# Nanobody variants against the MazF toxin

The target is the transcriptional modulator of MazE/toxin MazF from Lactobacillales.

Target sequence: MSERTYPKQGQIIYINFSPAAGHEIVKRRPAVVVSNDILMQTSHFVWIVPISHGSYDGPEYPLHVALDERTKISGTVYTEQLKSFDFIARKWQYIEDMPHDILTQVIQKLQLAVTLPEQKDISK

Starting nanobody, numbered sequentially rather than by an antibody scheme: EVQLVESGGGLVQPGRSLTLSCAASGFTVRGHYVGWYRQAPGKQRELVAAILNGVSIYADSVKGRFTISRDNAKNSIYLQMNSLRPEDTALYYCAAWIPKTRKYYWGQGTQVTVSS

Computed backbone of the complex, before any changes:
């Protein structure tokens, strides 16, 4: 096993979202890895977006992406809740790979949130 | 009142092109998430393409063949569909997400049929 094993883009993983304090039970939640190797090979960080239950047939919010029956994990990907975690310091567990078409939607919706608008589309 | 009106659907042969139009009223397309969805018989409605602030996204199945565009002066969005396939046959809807009401508004749809 490589000492540099890290979560890979497109993997659905369990990871702790909350810091533990004292005797608190650490909550583990599913998330999809959206960062590519440049981040995980040059740092200890991974960018993830959480998956949670409660979605319906279409997205309630443009940045949500629904999972379908091809995945073991069910629910909605909340791309607006992007988080950066230290994957060395936090326990994580691989579950499965996200289907390519769903991952593409997730990545594109993240891009909507961080891409500079073209000048001609601003306030006109 | 928010309204979206699609046009431009029809019957076309495989490999041909078609352009869909959607005229919006009651809000401005500039600054809003607007897009095209489609629903084939017996299938769930799926995203085809969407645009916000000059950034466009596409379903995998249409990437490279379809192009979404926006004309802010005409308050309209368009879908250029090239290299049409029978699998593109569906009712195509224009939709917009309105933050104030936190819901999608939908047009009535325009039928696209691709067959020999």
């Amino acid at each position: 096993m490589s000492e540099r094993t890290y979560p890979k883009q497109g993997q659905i993983i369990y990871i702790n979202f909350s810091p533990a304090a004292g005797h608190e039970i650490v909550k583990r939640r599913p998330a999809v890895v959206v960062s590519n190797d440049i981040l995980m090979q040059t740092s200890h960080f991974v960018w993830i977006v959480p998956i949670s239950h409660g979605s319906y047939d279409g997205p309630e919010y443009p940045l949500h992406v629904a999972l379908d029956e091809r995945t073991k994990i069910s629910g909605t990907v909340y791309t607006e809740q992007l988080k950066s975690f230290d994957f060395i310091a936090r326990k994580w567990q691989y579950i499965e790979d996200m289907p390519h078409d769903i991952l593409t939607q997730v990545i594109q919706k993240l891009q909507l949130a961080v891409t500079l608008p073209e000048q001609k589309d601003i306030s006109k | 009142e928010v309204q979206l009106v699609e046009s431009g659907g029809g019957l076309v042969q495989p490999g041909r092109s078609l352009t869909l139009s959607c005229a919006a009223s009651g809000f401005t397309v500039r600054g809003h998430y607007v897009g095209w969805y489609r629903q084939a018989p017996g299938k769930q409605r799926e995203l085809v393409a969407a645009i916000l602030n000059g950034v466009s996204i596409y379903a995998d199945s249409v990437k490279g063949r379809f192009t979404i565009s926006r004309d802010n002066a005409k308050n309209s969005i368009y879908l250029q569909m090239n290299s049409l396939r029978p699998e593109d046959t569906a009712l195509y809807y224009c939709a917009a997400w309105i933050p104030k009401t936190r819901k999608y508004y939908w047009g009535q749809g325009t039928q696209v049929t691709v067959s020999s």

All structures here are computer models, and the effects on binding are predicted from them rather than measured.

## G54K

How does the G54K design fare against the target compared with the starting nanobody?

It is predicted to fare better and becomes the parent, the design on which the next mutation is made. In the binder's CDR2, G54 makes a backbone hydrogen bond to target D121, whereas lysine lies against target E118. The pose shifts: binder R70 loses its salt bridge to D121, but binder L52 now meets target L112 and T115, and binder N53 also reaches T115. This broader packing may matter as much as the new charge.

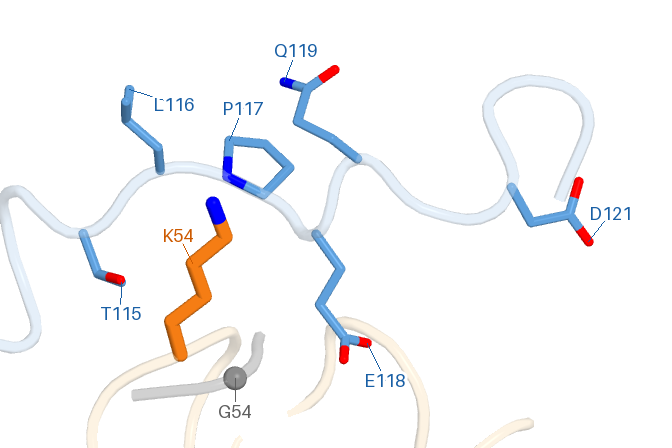
G54K near target T115 to Q119 and D121, with the old residue in gray, the new side chain in orange and target residues in blue. Here and below, any dashes link polar atoms that lie close in one sampled model; some don't hold up in repeat predictions, and the text doesn't count them.

## K54Y

Which is expected to bind more tightly, the K54Y design or its parent?

The K54Y design is, and it becomes the parent. Tyrosine keeps the contact with target E118, adds packing against target L116 and makes a backbone hydrogen bond to target T115. Next door, binder V55 gains contact with target Q111. An aromatic ring seems to suit this loop better than a flexible, charged chain.

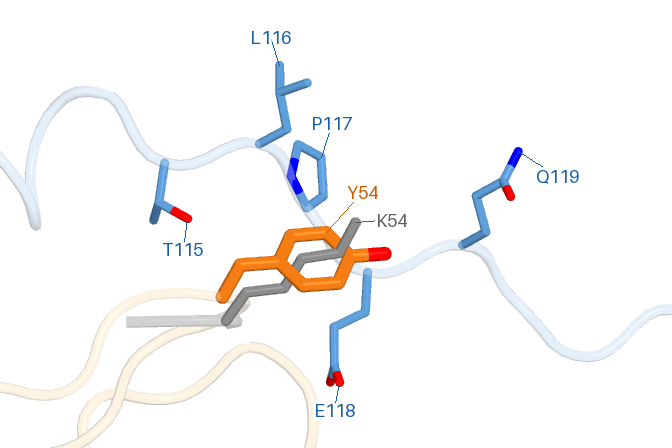
K54Y beside target residues T115 to Q119.

## R30D

Does R30D make the binder stick better in the model?

No, predicted binding is far worse, and the parent stays. R30 in the binder's CDR1 rests against target E118, while aspartate finds no stable partner. It is much shorter than arginine, and its negative charge may also be unwelcome near a glutamate.

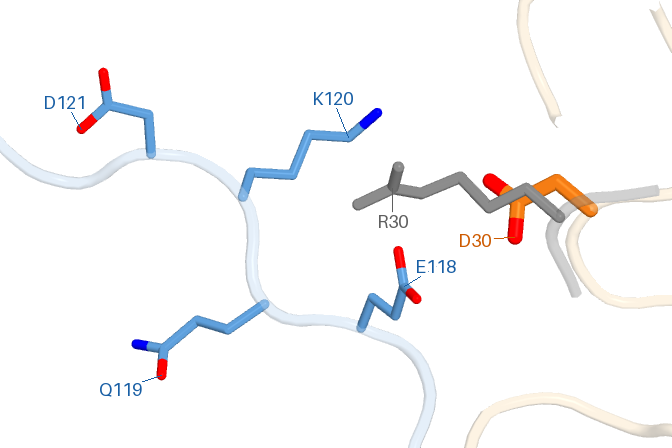
R30D with target E118, Q119, K120 and D121.

## I57Q

What is the binding verdict on I57Q?

Unfavorable: predicted binding is weaker, so isoleucine is kept. In CDR2, I57 lies against the target's helical residues Q108, K109 and L112, and glutamine lets go of K109. Binder Y33 gains a hydrogen bond to K109, but binder Y58 loses its backbone bond to Q108, and binder Y104 loses its bond to the target E60 backbone and its packing on target P62. A polar amide probably sits less well on this helix than a branched hydrocarbon.

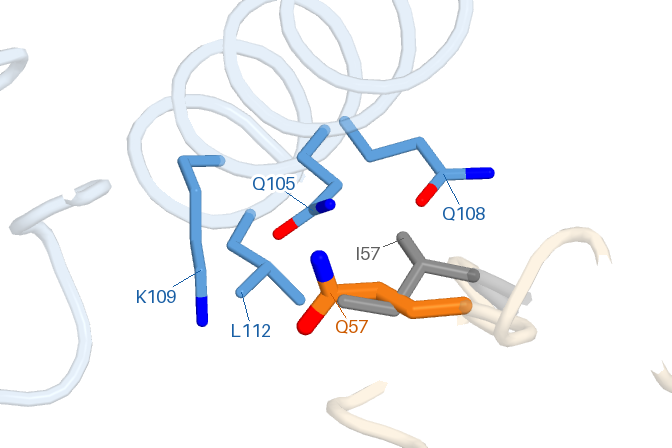
I57Q with target Q105, Q108, K109 and L112.

## V55Q

How does the V55Q design fare compared with the parent?

It is predicted to fare worse and is set aside. Binder V55 sits against target Q111, L112 and T115. Glutamine keeps these contacts and adds a hydrogen bond to Q111, so the contacts alone do not explain the decline. One possibility is that stripping water from the amide costs more than the bond returns.

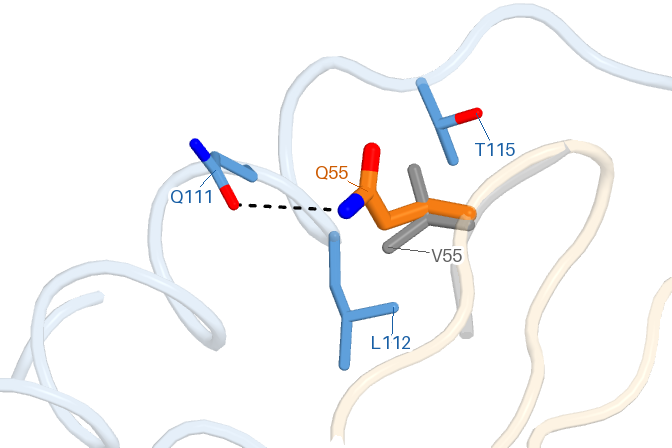
V55Q beside target Q111, L112 and T115.

## R30I

Between the R30I design and the parent, which has the tighter predicted binding?

The parent, by a wide margin, so R30 stays. The arginine's contact with target E118 disappears, and isoleucine makes no lasting contact in its place. Since an uncharged residue fares badly too, repulsion is unlikely to be the whole story for R30D. The position probably needs arginine's reach, its positive charge or both.

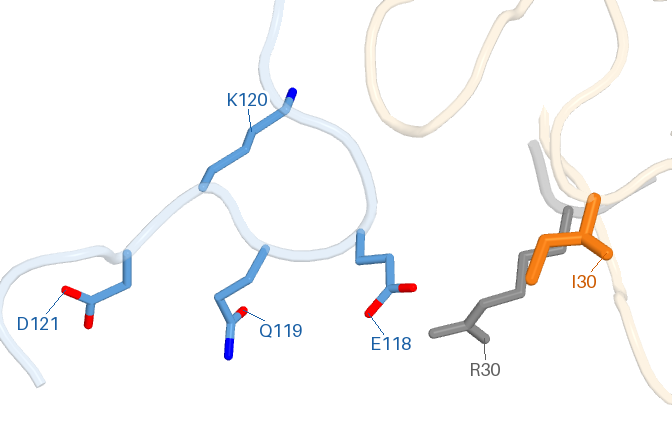
R30I with target residues E118 to D121.

## N53F

Is N53F expected to improve the binder's grip on the target?

No, the prediction is far worse, and the mutation is dropped. N53 in the binder's CDR2 nestles against target T115, L116 and P117. With phenylalanine, the binder cannot be placed reliably, so there are no new contacts to interpret. The ring may be too large for the space beside this loop.

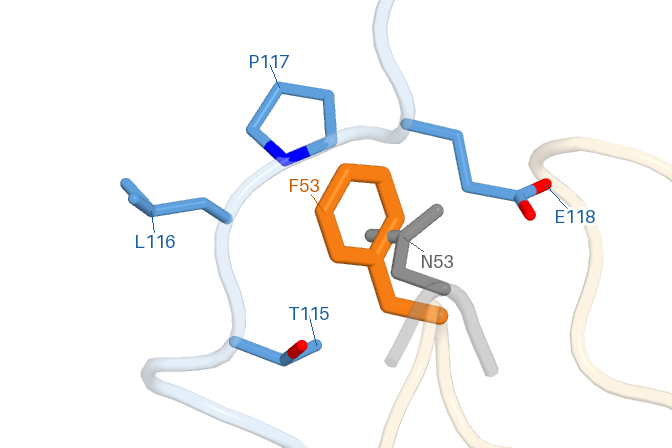
N53F laid onto the parent's pose, with target residues T115 to E118.

## Y33R

What is the verdict on Y33R?

Strongly unfavorable: predicted binding is much weaker, and tyrosine is retained. Y33 in the binder's CDR1 touches both target P62, in a loop, and target L112, in a helix. The arginine design yields no trustworthy binding arrangement. A flexible, charged side chain is plausibly a poor substitute for a ring against these nonpolar residues.

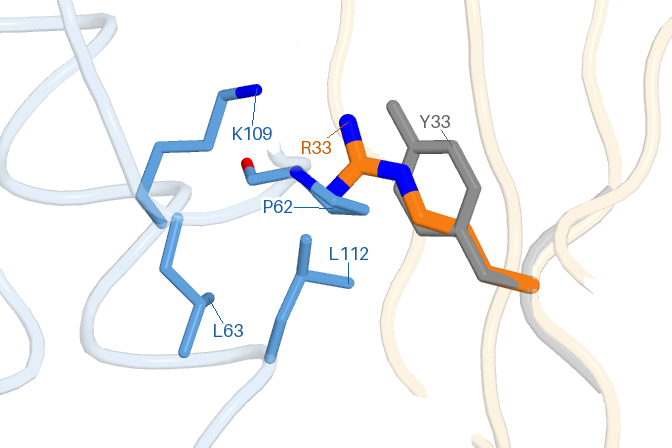
Y33R laid onto the parent's pose, with target P62, L63, K109 and L112.

## Y33E

How does the Y33E design compare with the parent?

It fares far worse in the prediction and is not kept. Where tyrosine packed against target P62 and L112, glutamate leaves the whole binder's placement uncertain. Both charges do badly here, which suggests that the site depends on tyrosine's broad, uncharged surface.

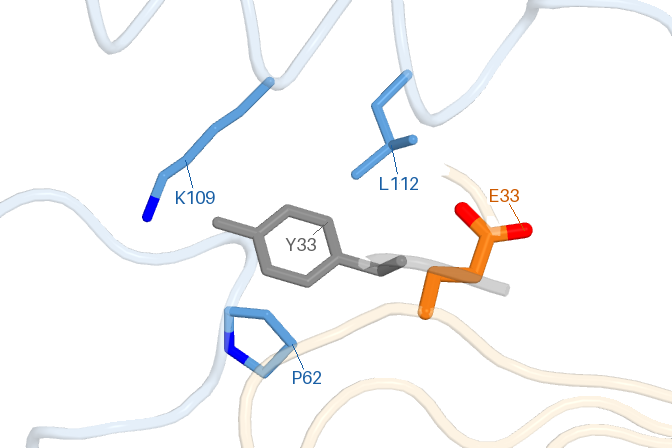
Y33E with target P62, K109 and L112.

## N53K

Which should hold the target more tightly, the N53K design or the parent?

The parent is predicted to bind far more tightly and stays. Asparagine fits against target T115, L116 and P117, but with lysine the model settles on no dependable complex. Target E118 is close by, yet a positive charge brings no evident benefit, perhaps because the long chain has too little room.

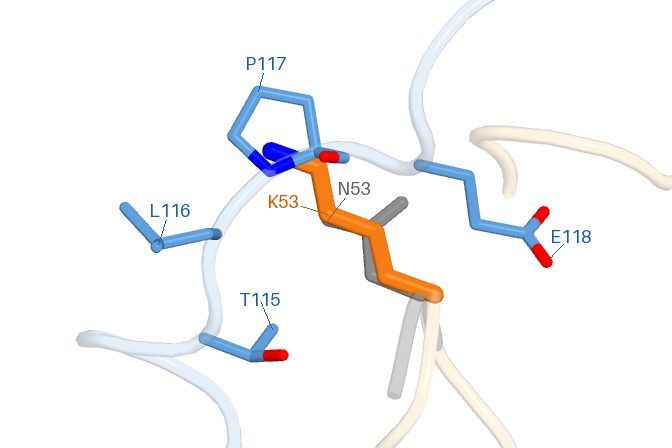
N53K laid onto the parent's pose, with target residues T115 to E118.

## N53H

Does N53H help the binder stick to the target?

No, it makes predicted binding worse, so asparagine remains. Histidine preserves the packing on target T115, L116 and P117 and adds a hydrogen bond to the backbone of target E118. However, binder L52 loses contact with T115. The ring may win its bond at the expense of its neighbor's fit.

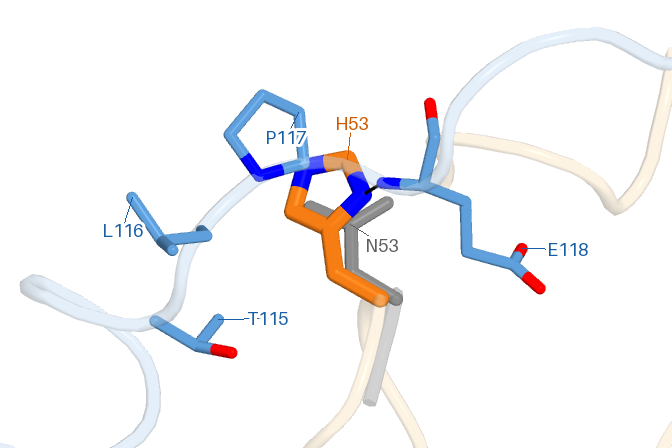
N53H beside target T115, L116, P117 and E118.

## Y104M

What is the binding verdict on Y104M?

Favorable: predicted binding is stronger, and this design becomes the parent. Y104 in the binder's CDR3 packs against target E60 and P62 and hydrogen bonds to the E60 backbone. Methionine keeps only the E60 packing, but contacts appear elsewhere. Binder R102 forms a salt bridge with target D57, binder Y54 meets target P117, and binder D60 meets target T104. The slimmer, more flexible side chain may let the rest of the interface settle closer.

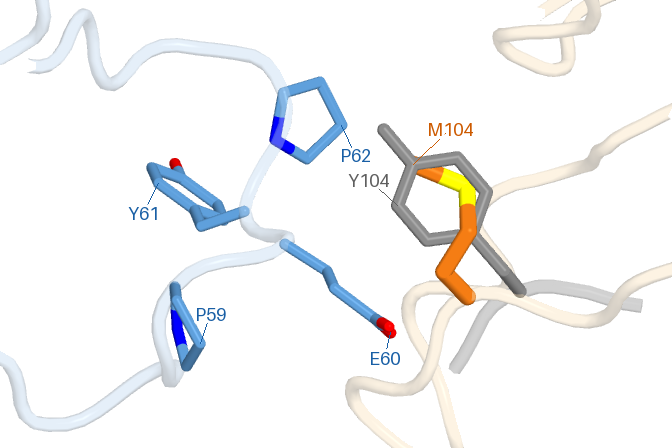
Y104M with target P59, E60, Y61 and P62.

## N53Y

How does the N53Y design fare against the new parent?

It is predicted to fare far worse and is discarded. Tyrosine retains asparagine's contacts with target T115, L116 and P117 and extends to target E118. Meanwhile, T115 loses both its packing with binder L52 and its backbone hydrogen bond with binder Y54. The extra bulk seems to lever the flanking residues away from the target.

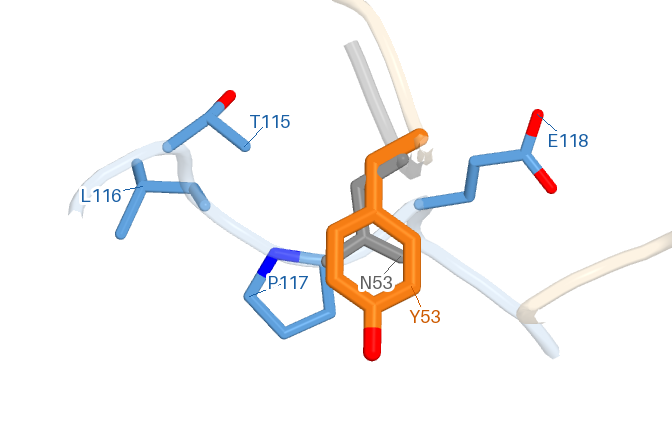
N53Y beside target residues T115 to E118.

## M104H

Which binds more tightly in the model, the M104H design or the parent?

The parent does, so methionine stays. Histidine keeps the contact with target E60, reaches target P62 and hydrogen bonds to the backbone of target P59. Yet binder R102 loses its salt bridge to target D57, binder W106 its hydrogen bond to target E60, and binder D60 its packing on target T104. As with tyrosine here, a ring's extra local contacts appear to come at a cost elsewhere.

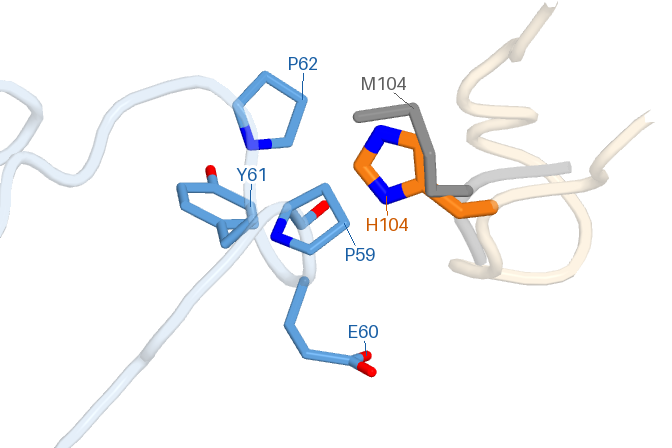
M104H with target residues P59 to P62.

## I57Y

Does I57Y make the binder hold on better?

No, predicted binding is much worse, and the parent is unchanged. Tyrosine still touches target Q108 and L112 but trades target K109 for Q111, and the binder moves. Binder Q44 gains a hydrogen bond to target Q105, the backbones of binder Y54 and target E118 pair up, and binder V55 reaches target P117. In exchange, binder L52 leaves target L112 and T115, and binder N53 also leaves T115. This is the packing that appeared with G54K, and the large ring probably pushes CDR2 out of that seat.

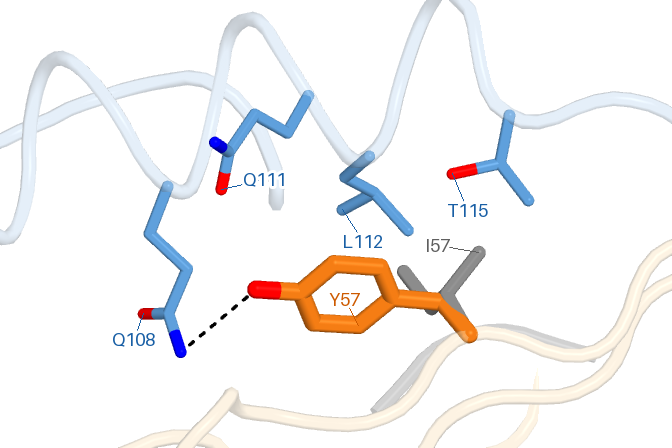
I57Y with the parent laid onto the new pose, showing target Q108, Q111, L112 and T115.

## N53L

What is the verdict on N53L?

Strongly unfavorable: predicted binding is far weaker, so the parent stands. Asparagine rests on target T115, L116 and P117, whereas the leucine design has no convincing position on the target. Leucine is only modestly larger, so asparagine's polarity or flat amide shape may matter alongside its size.

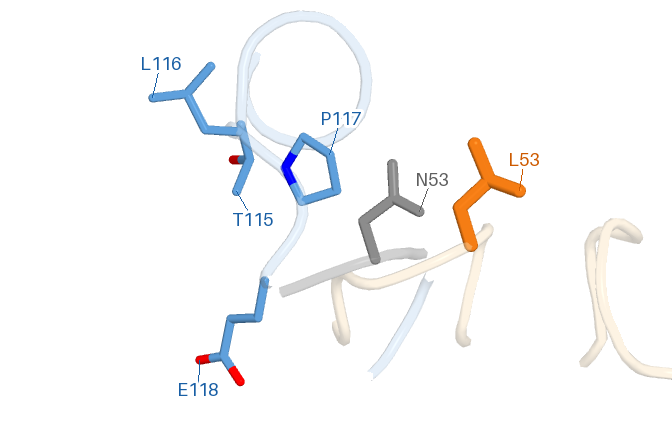
N53L with target T115, L116, P117 and E118.

## G54Y/Y104M and what the target wants

The best design overall is G54Y/Y104M, reached through G54K, K54Y and Y104M. It is predicted to bind far better than the start, and its interface is modelled with confidence.

Final sequence: EVQLVESGGGLVQPGRSLTLSCAASGFTVRGHYVGWYRQAPGKQRELVAAILNYVSIYADSVKGRFTISRDNAKNSIYLQMNSLRPEDTALYYCAAWIPKTRKMYWGQGTQVTVSS

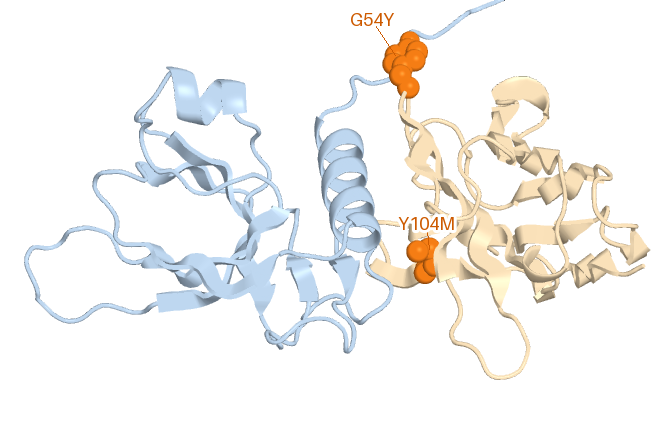
The whole G54Y/Y104M complex, with the target in pale blue, the binder in pale orange and the mutated side chains as orange spheres.

The predictions favor a CDR2 that lies closely along the target's helix and following loop, from Q108 to Q119. Binder L52, V55 and I57 supply branched, nonpolar side chains around target L112, while binder Y58 makes a backbone hydrogen bond to target Q108. Against the loop, binder position 53 prefers the small, polar asparagine to every replacement tried, and position 54 prefers tyrosine to lysine or glycine.

In CDR1, the models favor aromatic Y33 against target P62 and L112, and the long, positive R30, which in the final complex hydrogen bonds to the backbone of target Q119. Nearby, binder framework residues R70 and N72 engage target E118. In CDR3, flexible methionine is preferred at 104, accompanied by binder R102 pairing with target D57 and binder W97 resting on target Y61 and P62. Binder W106 joins M104 at target E60.

The predictions argue against charged residues at binder position 33, shorter acidic or nonpolar residues at 30, larger residues at 53, glutamine at 55 or 57, and rings at 57 or 104. An added hydrogen bond is no guarantee of improvement, as V55Q, N53H and M104H show. The favored side chains fit their own site while leaving the surrounding packing in place.